The target is an M23 family metallopeptidase from Corynebacterium, possibly a single domain of the protein.

Target sequence: MDPTTGKDYATHVTRPADIPKRNWLPGHRGVDLYLQPGAPVLAAEAGTVAFVGNVAGTPIVSVDHAPSARFPEGIRTTYQPVRASVTVGDEVAEGQVIGVLARATSRFAGEHDGLHWGAKTGPDTYIDPLTLLEPPKIRLKPVERAARVRR

Starting nanobody, numbered sequentially along the chain: QVQLVESGGGVVQPGRSLRLSCAASGSISGLIQEGWYRQAPGKQRELVASILISLGRTNYADSVKGRFTISRDNSKNTMYLQMNSLKPEDTAVYYCYAAVLKEDDDGDYYLDYYWGQGTQVTVSS

Predicted complex (target, then binder):
Amino acid sequence: MDPTTGKDYATHVTRPADIPKRNWLPGHRGVDLYLQPGAPVLAAEAGTVAFVGNVAGTPIVSVDHAPSARFPEGIRTTYQPVRASVTVGDEVAEGQVIGVLARATSRFAGEHDGLHWGAKTGPDTYIDPLTLLEPPKIRLKPVERAARVRR
Amino acid sequence: QVQLVESGGGVVQPGRSLRLSCAASGSISGLIQEGWYRQAPGKQRELVASILISLGRTNYADSVKGRFTISRDNSKNTMYLQMNSLKPEDTAVYYCYAAVLKEDDDGDYYLDYYWGQGTQVTVSS
Repeated sequence: MDPTTGKDYATHVTRPADIPKRNWLPGHRGVDLYLQPGAPVLAAEAGTVAFVGNVAGTPIVSVDHAPSARFPEGIRTTYQPVRASVTVGDEVAEGQVIGVLARATSRFAGEHDGLHWGAKTGPDTYIDPLTLLEPPKIRLKPVERAARVRR
Repeated sequence: QVQLVESGGGVVQPGRSLRLSCAASGSISGLIQEGWYRQAPGKQRELVASILISLGRTNYADSVKGRFTISRDNSKNTMYLQMNSLKPEDTAVYYCYAAVLKEDDDGDYYLDYYWGQGTQVTVSS
């Protein structure tokens, strides 16, 4: 699920992923989603809390998820800047609150707008976390106000 | 500064229903989430159900989906857990909780958790 809204689709992407082909190249190893400081952050999927701490002054939470057909070695999701309400080793449900969005520091101001959400399939291997969600329904034209009465 | 009072626990036969209540008093300013955890003897505490106040989003453990319903009466500041089709495996102490948004001395946000005393639910023939 989208960790800001709990929807099965992304609702407000502020900065898309730009995952470099080489680990030393610049890019964006996750997606930024709109969220206000103090708002709750949700676990995108059920798992076990793998990391809680500060990295270069940024508070981070990571959750390890069980192996699946798509990810036979499992996957780790990351959430920053997040003031955790969980501790390492906690089991969390999909959509469970894992913390609140911290205020951006001046060191990271402008790099991550809202919540930075990442997905790792290995130590140096990243994927676009939006690929973990349902594709959005394609509505490129105005939708008629056709939902008039329940059927 | 938030006080939680639970009620509605008891002993029931399998297949019956119970309704748990959690009344909150004191300052509820900054309330983000309320919910229920349970702990059975010899087991880890587990989340049963929660409601995220701002979004109205409910969340349930897989083991209770379709049987339990969480709801909130904002006028009474009271949260409910309707437990239907109870099974022996639902036997546990049930704890309500509230997560409240706070600021620390540096102005950083965090969640502060308040817990009820727990109420025993026993499902046996």

All structures and binding outcomes described here come from computation, and none has been measured.

## Design 1: position 55

The first mutation puts lysine in place of Leu55, a residue in the binder's CDR2 loop that rests against the target's Thr5. Predicted binding is essentially unchanged. Lys55 makes no lasting contact with the target, while the binder's Asn59 picks up contact with target Gly95. The leucine's contact therefore seems dispensable. The starting sequence remains the working design.

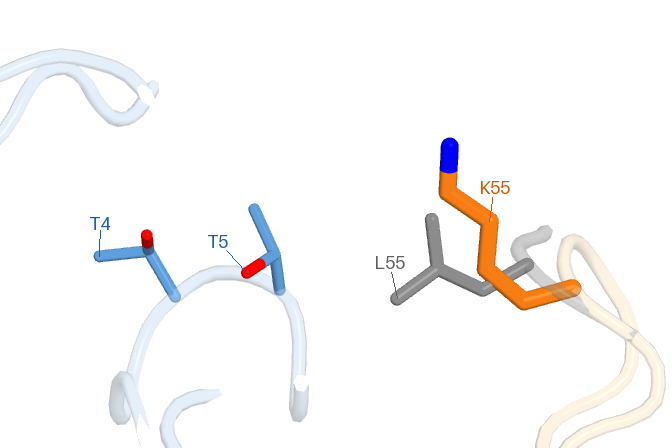
Lysine (new side chain, orange) in place of Leu55 (old side chain, gray), with the target's Thr4 and Thr5 in blue. In every panel, a dashed line is a polar contact in that particular model; the text follows the consensus of the predictions, so the two can differ.

## Design 2: position 104

Asparagine goes in place of Asp104, a CDR3 residue that forms a salt bridge with the target's Arg83. This design scores far below the working design and is set aside. It yields no reliable binding arrangement, so its new contacts cannot be read. Asparagine is nearly the same size and shape as aspartate but is neutral, which suggests that the negative charge facing Arg83 is what matters.

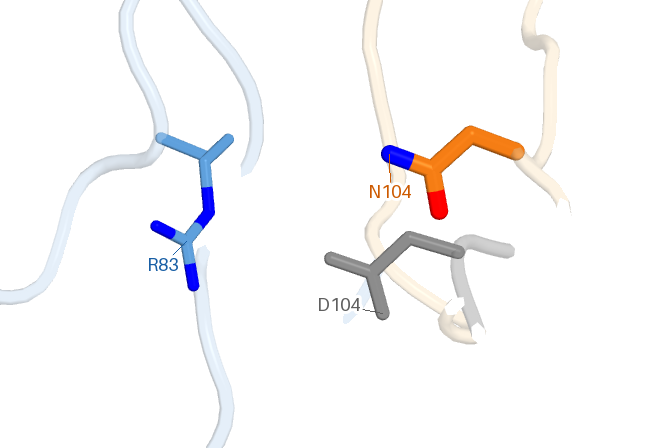
Asparagine in place of Asp104, with the target's Arg83.

## Design 3: position 52

Here isoleucine stands in place of Leu52, which lies in CDR2 against the target's Pro40 and Leu42. The mutation is predicted to strengthen binding. Ile52 keeps those contacts and also reaches target Val97. Isoleucine is as hydrophobic as leucine but branches closer to the backbone, and that shape probably fits this nonpolar patch more fully. This becomes the working design.

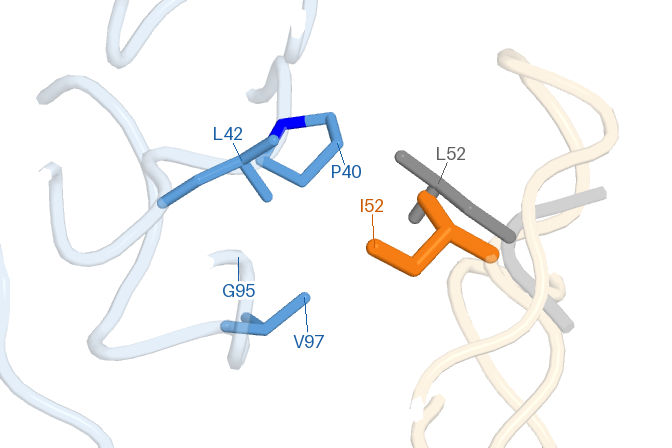
Isoleucine in place of Leu52, with the target's Pro40, Leu42, Gly95 and Val97.

## Design 4: position 28

In CDR1, leucine is tried in place of Ile28, which has no regular contact with the target. The design scores level with the working design. Leu28 also stays clear of the target, so the change in branching presumably has no surface to act on. Ile28 is retained.

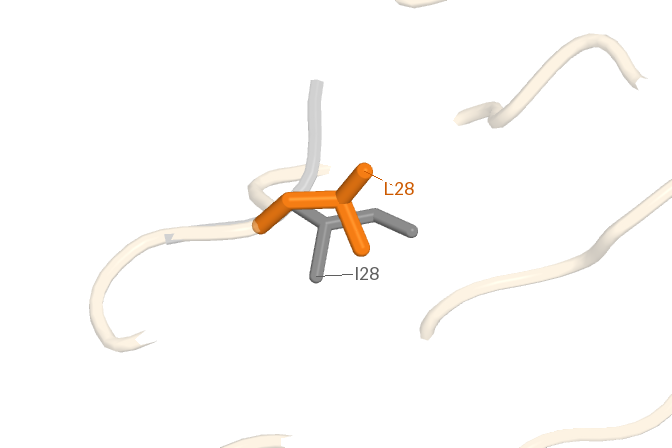
Leucine in place of Ile28, with no target residue near enough to show.

## Design 5: position 29

The next mutation is aspartate in place of Ser29, another CDR1 residue away from the target surface. It makes no appreciable difference to predicted binding. Asp29 finds no partner on the target, which likely explains why the added charge has so little effect. The serine stays.

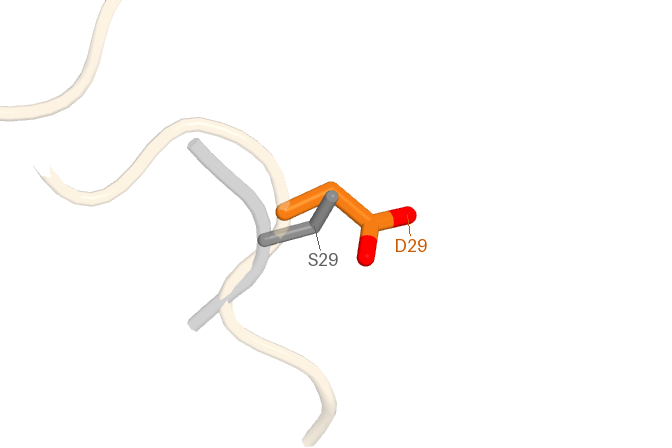
Aspartate in place of Ser29, with no target residue within drawing range.

## Design 6: position 108

Tyrosine is introduced in place of Asp108, a CDR3 residue that only grazes the target's Arg83. Predicted binding is much weaker, and the mutation is dropped. The complex cannot be modelled with confidence, and the aspartate's faint contact does not explain so large a loss. Its charge may complement the nearby target arginines, it may help shape the loop, or the tyrosine may simply be too large.

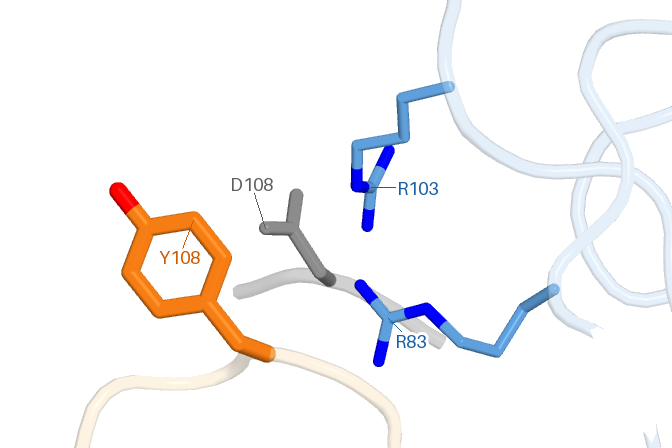
Tyrosine in place of Asp108, with the variant overlaid on the earlier design's pose beside the target's Arg83 and Arg103.

## Design 7: position 55

This design has tyrosine in place of Leu55, the CDR2 residue that touches the target's Thr5. The mutation is predicted to weaken binding sharply, and no dependable docked structure emerges. Since lysine gave up the Thr5 contact without penalty, losing that contact is an unlikely cause. More plausibly, a broad, rigid ring cannot fit where leucine or a flexible lysine can. The working design keeps Leu55.

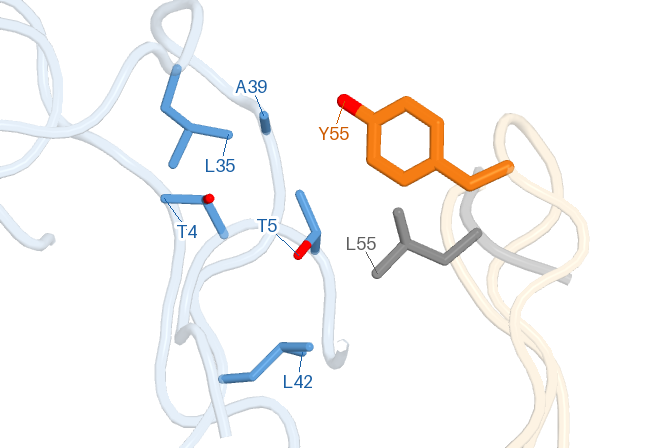
Tyrosine in place of Leu55, with the target's Thr4, Thr5, Leu35, Ala39 and Leu42.

## Design 8: position 33

Aspartate goes in place of Gln33, a CDR1 residue lying against the target's Val97. The result scores far above the working design. Asp33 still touches Val97, and in CDR2 the binder's Asn59 gains a hydrogen bond to the backbone of target Gly95.

The aspartate forms no salt bridge with the target, and a charge has no obvious affinity for valine, so its own contacts do not account for the gain. One possibility is that the shorter side chain lets the neighboring loop settle into a better position. The working design now carries both Ile52 and Asp33.

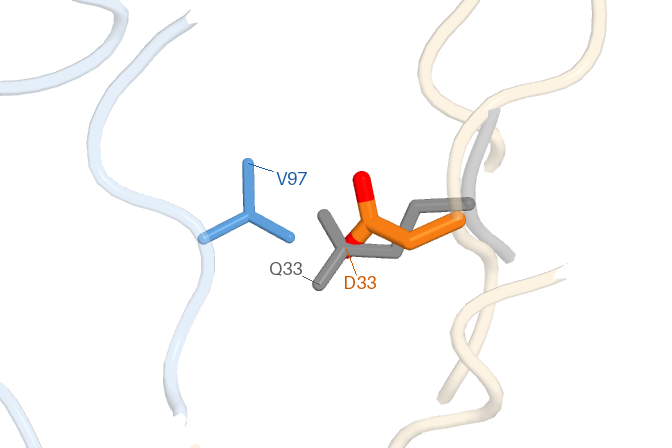
Aspartate in place of Gln33, with the target's Val97.

## Design 9: position 56

The mutation here is aspartate in place of Gly56, which sits in CDR2 without engaging the target. Predicted binding holds steady. Asp56 does not engage it either, although the binder's Gln44 now touches target Glu91 and hydrogen bonds to its backbone. An added contact in a model evidently need not bring a better outcome. Gly56 is kept.

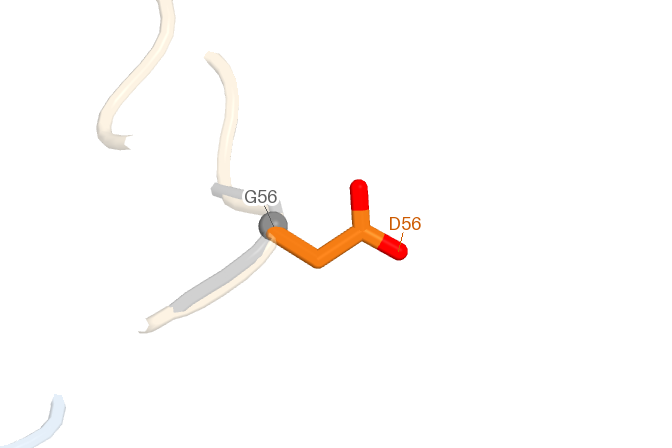
Aspartate in place of Gly56, with no target residue close enough to appear.

## Design 10: position 28

Leucine is again placed in CDR1 instead of Ile28, which remains out of contact with the target, this time with Asp33 present. The two designs score about the same. Leu28 still makes no sustained contact, so the mutation at position 33 does not appear to have drawn this residue into the interface. The working design is unchanged.

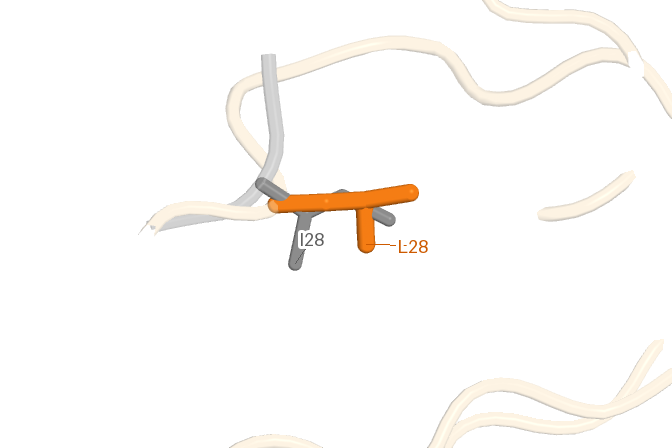
Leucine in place of Ile28, again with no target residue near enough to draw.

## Design 11: position 32

Valine is substituted in place of Ile32, which meets the target's Pro40 from CDR1. The mutation is predicted neither to strengthen nor to weaken binding. Val32 preserves the Pro40 contact. Valine has isoleucine's branching with one carbon fewer, so that carbon seems to contribute little. Ile32 remains.

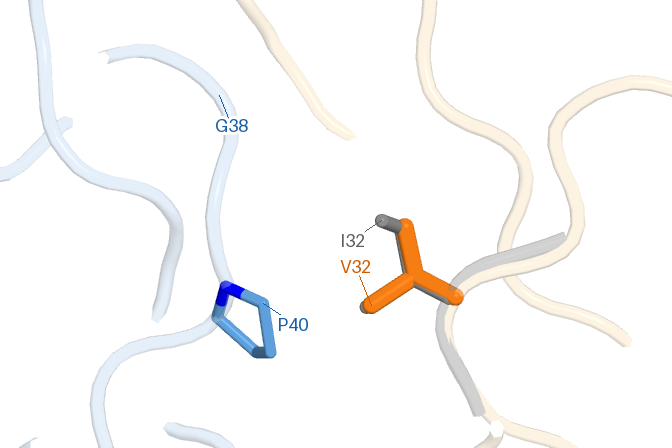
Valine in place of Ile32, with the target's Gly38 and Pro40.

## Design 12: position 54

This design carries tyrosine in place of Ser54, a CDR2 residue that just brushes the target's Pro40. It scores on a par with the working design. The ring lies against target Ala39 and Pro40, and the binder's Asn59 gains a hydrogen bond to the backbone of target Glu94. However, the binder's Ile52 loses touch with Pro40. The gains and the loss may cancel, and the tyrosine is not carried forward.

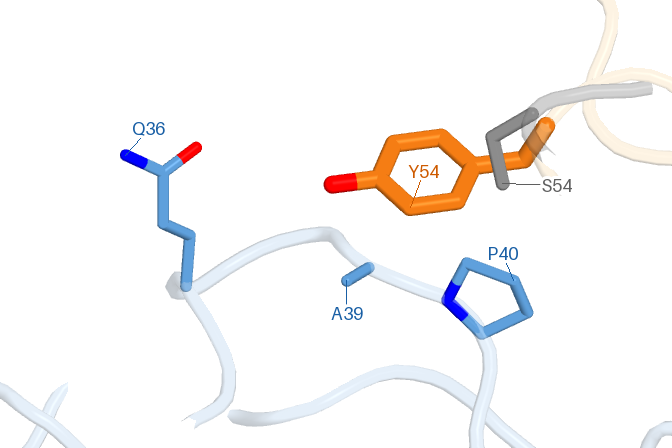
Tyrosine in place of Ser54, with the target's Gln36, Ala39 and Pro40.

## Design 13: position 111

In CDR3, phenylalanine goes in place of Leu111, which nestles against the target's Ser85 and Val100. Predicted binding is weaker, so the leucine stays.

Phe111 keeps those contacts and adds target Ala84 and Gly99, but the surrounding interface rearranges. The binder's Ile32 moves from target Pro40 to Val100, and its Tyr109 gains contact with target Arg83 and Val100. Meanwhile, the binder loses the hydrogen bond from Asn59 to target Gly95 and the salt bridge from Asp104 to target Arg83. The larger ring probably makes room for itself at the expense of more valuable interactions, a reading consistent with Design 2.

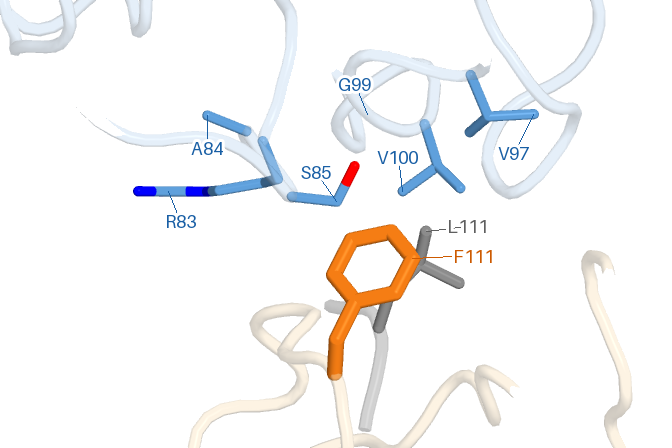
Phenylalanine in place of Leu111, with the target's Arg83, Ala84, Ser85, Val97, Gly99 and Val100.

## Design 14: position 112

Lysine in place of Asp112 reverses the charge of a CDR3 residue that has no stable contact with the target. Predicted binding hardly moves. Lys112 likewise stays off the target, and the binder's Gln44 gains a hydrogen bond to the backbone of target Glu91. Comparison with Asp104 suggests that the value of a charge in this loop depends on what it faces. The working design retains Asp112.

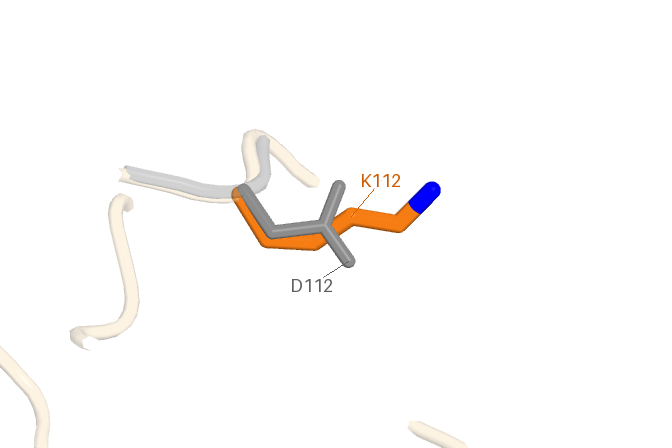
Lysine in place of Asp112, with no target residue close enough to show.

## Design 15: position 113

Histidine is tried in place of Tyr113, a CDR3 residue that leans on the target's Ser85 and hydrogen bonds to it. The score is much the same as the working design's. The shorter His113 only skims Ser85, and the hydrogen bond is gone. That bond appears to be worth little, perhaps because water can satisfy the serine equally well. Tyr113 is kept.

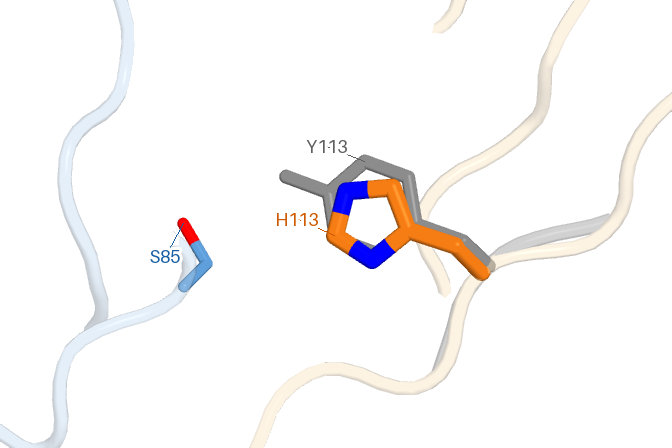
Histidine in place of Tyr113, with the target's Ser85.

## Design 16: position 57

Lysine goes in place of Arg57, a CDR2 residue that touches the target's Met1 and Gly6 and hydrogen bonds to the Gly6 backbone. Predicted binding is comparable. Lys57 touches the same residues without the hydrogen bond, so a long, positively charged side chain seems sufficient beside the target's N-terminal segment. The arginine remains.

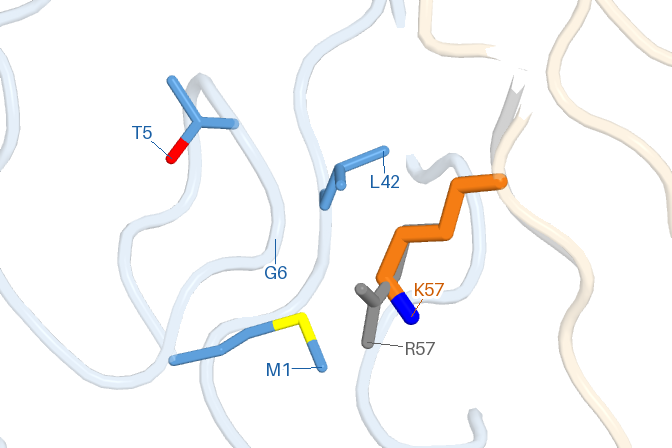
Lysine in place of Arg57, with the target's Met1, Thr5, Gly6 and Leu42.

## Design 17: position 101

This mutation puts tryptophan in place of the binder's Leu101, which sits in CDR3 against the target's Gly38 and Val100. The design scores far below the working design and is not adopted.

The nanobody shifts its pose, and Trp101 lands on a different patch made of target Phe51, Val55, Ile60 and Thr78. Binder Ile52 loses target Pro40, binder Asn59 loses its hydrogen bond to target Gly95, and binder Glu103 loses its salt bridge to target Arg103. Tryptophan is likely too large for the space that leucine fills, and the new hydrophobic contacts do not appear to compensate.

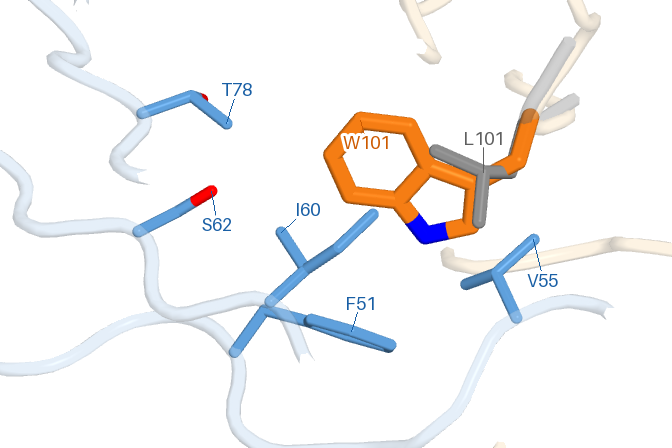
Tryptophan in place of Leu101, with the old binder overlaid on the new pose beside the target's Phe51, Val55, Ile60, Ser62 and Thr78.

## The overall best

Design 8 is the best overall, with aspartate in place of Gln33 and isoleucine in place of Leu52. Its predicted binding is much stronger than the starting nanobody's, and its interface is modelled with confidence.

Final sequence: QVQLVESGGGVVQPGRSLRLSCAASGSISGLIDEGWYRQAPGKQRELVASIIISLGRTNYADSVKGRFTISRDNSKNTMYLQMNSLKPEDTAVYYCYAAVLKEDDDGDYYLDYYWGQGTQVTVSS

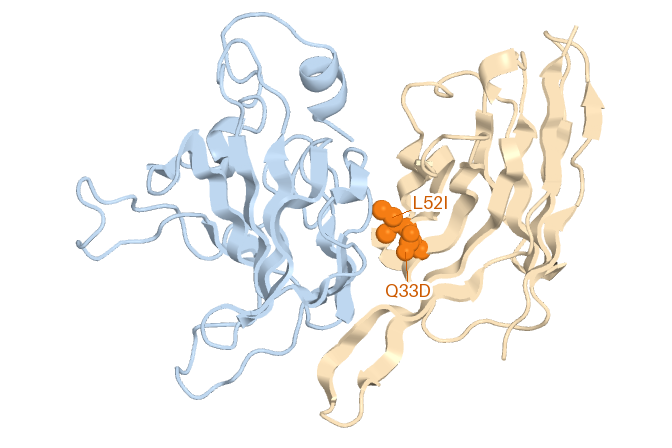
The whole final complex, with the target in pale blue, the binder in pale orange and the changed side chains, Asp33 and Ile52, as orange spheres.

## What this target wants

The predictions favor medium-sized aliphatic side chains against the target's nonpolar surface. Isoleucine at binder position 52 spans target Pro40, Leu42 and Val97, while isoleucine or valine at position 32 serves against Pro40. Leucines at binder positions 101 and 111 fit around target Val100. Beside target Val97, aspartate is strongly favored over glutamine at position 33, though the reason is uncertain.

They also favor keeping CDR3 acidic near the target's arginines. The clearest case is Asp104 opposite target Arg83, and Asp108 is worth preserving too. Other modelled contacts were never mutated directly, so their individual value is unknown. These include binder Glu103, Gly107 and Tyr109 with target Arg103, Tyr110 with target Arg83, Asn59 with target Gly95, and the framework's Tyr37 and Leu47 with target Gln96.

Binder positions 28, 29, 54, 56, 57, 112 and 113 tolerate the substitutions tried, and position 55 accepts lysine. The changes to avoid, by these predictions, are removing the charge at position 104 and introducing large aromatic side chains at positions 55, 101, 108 or 111.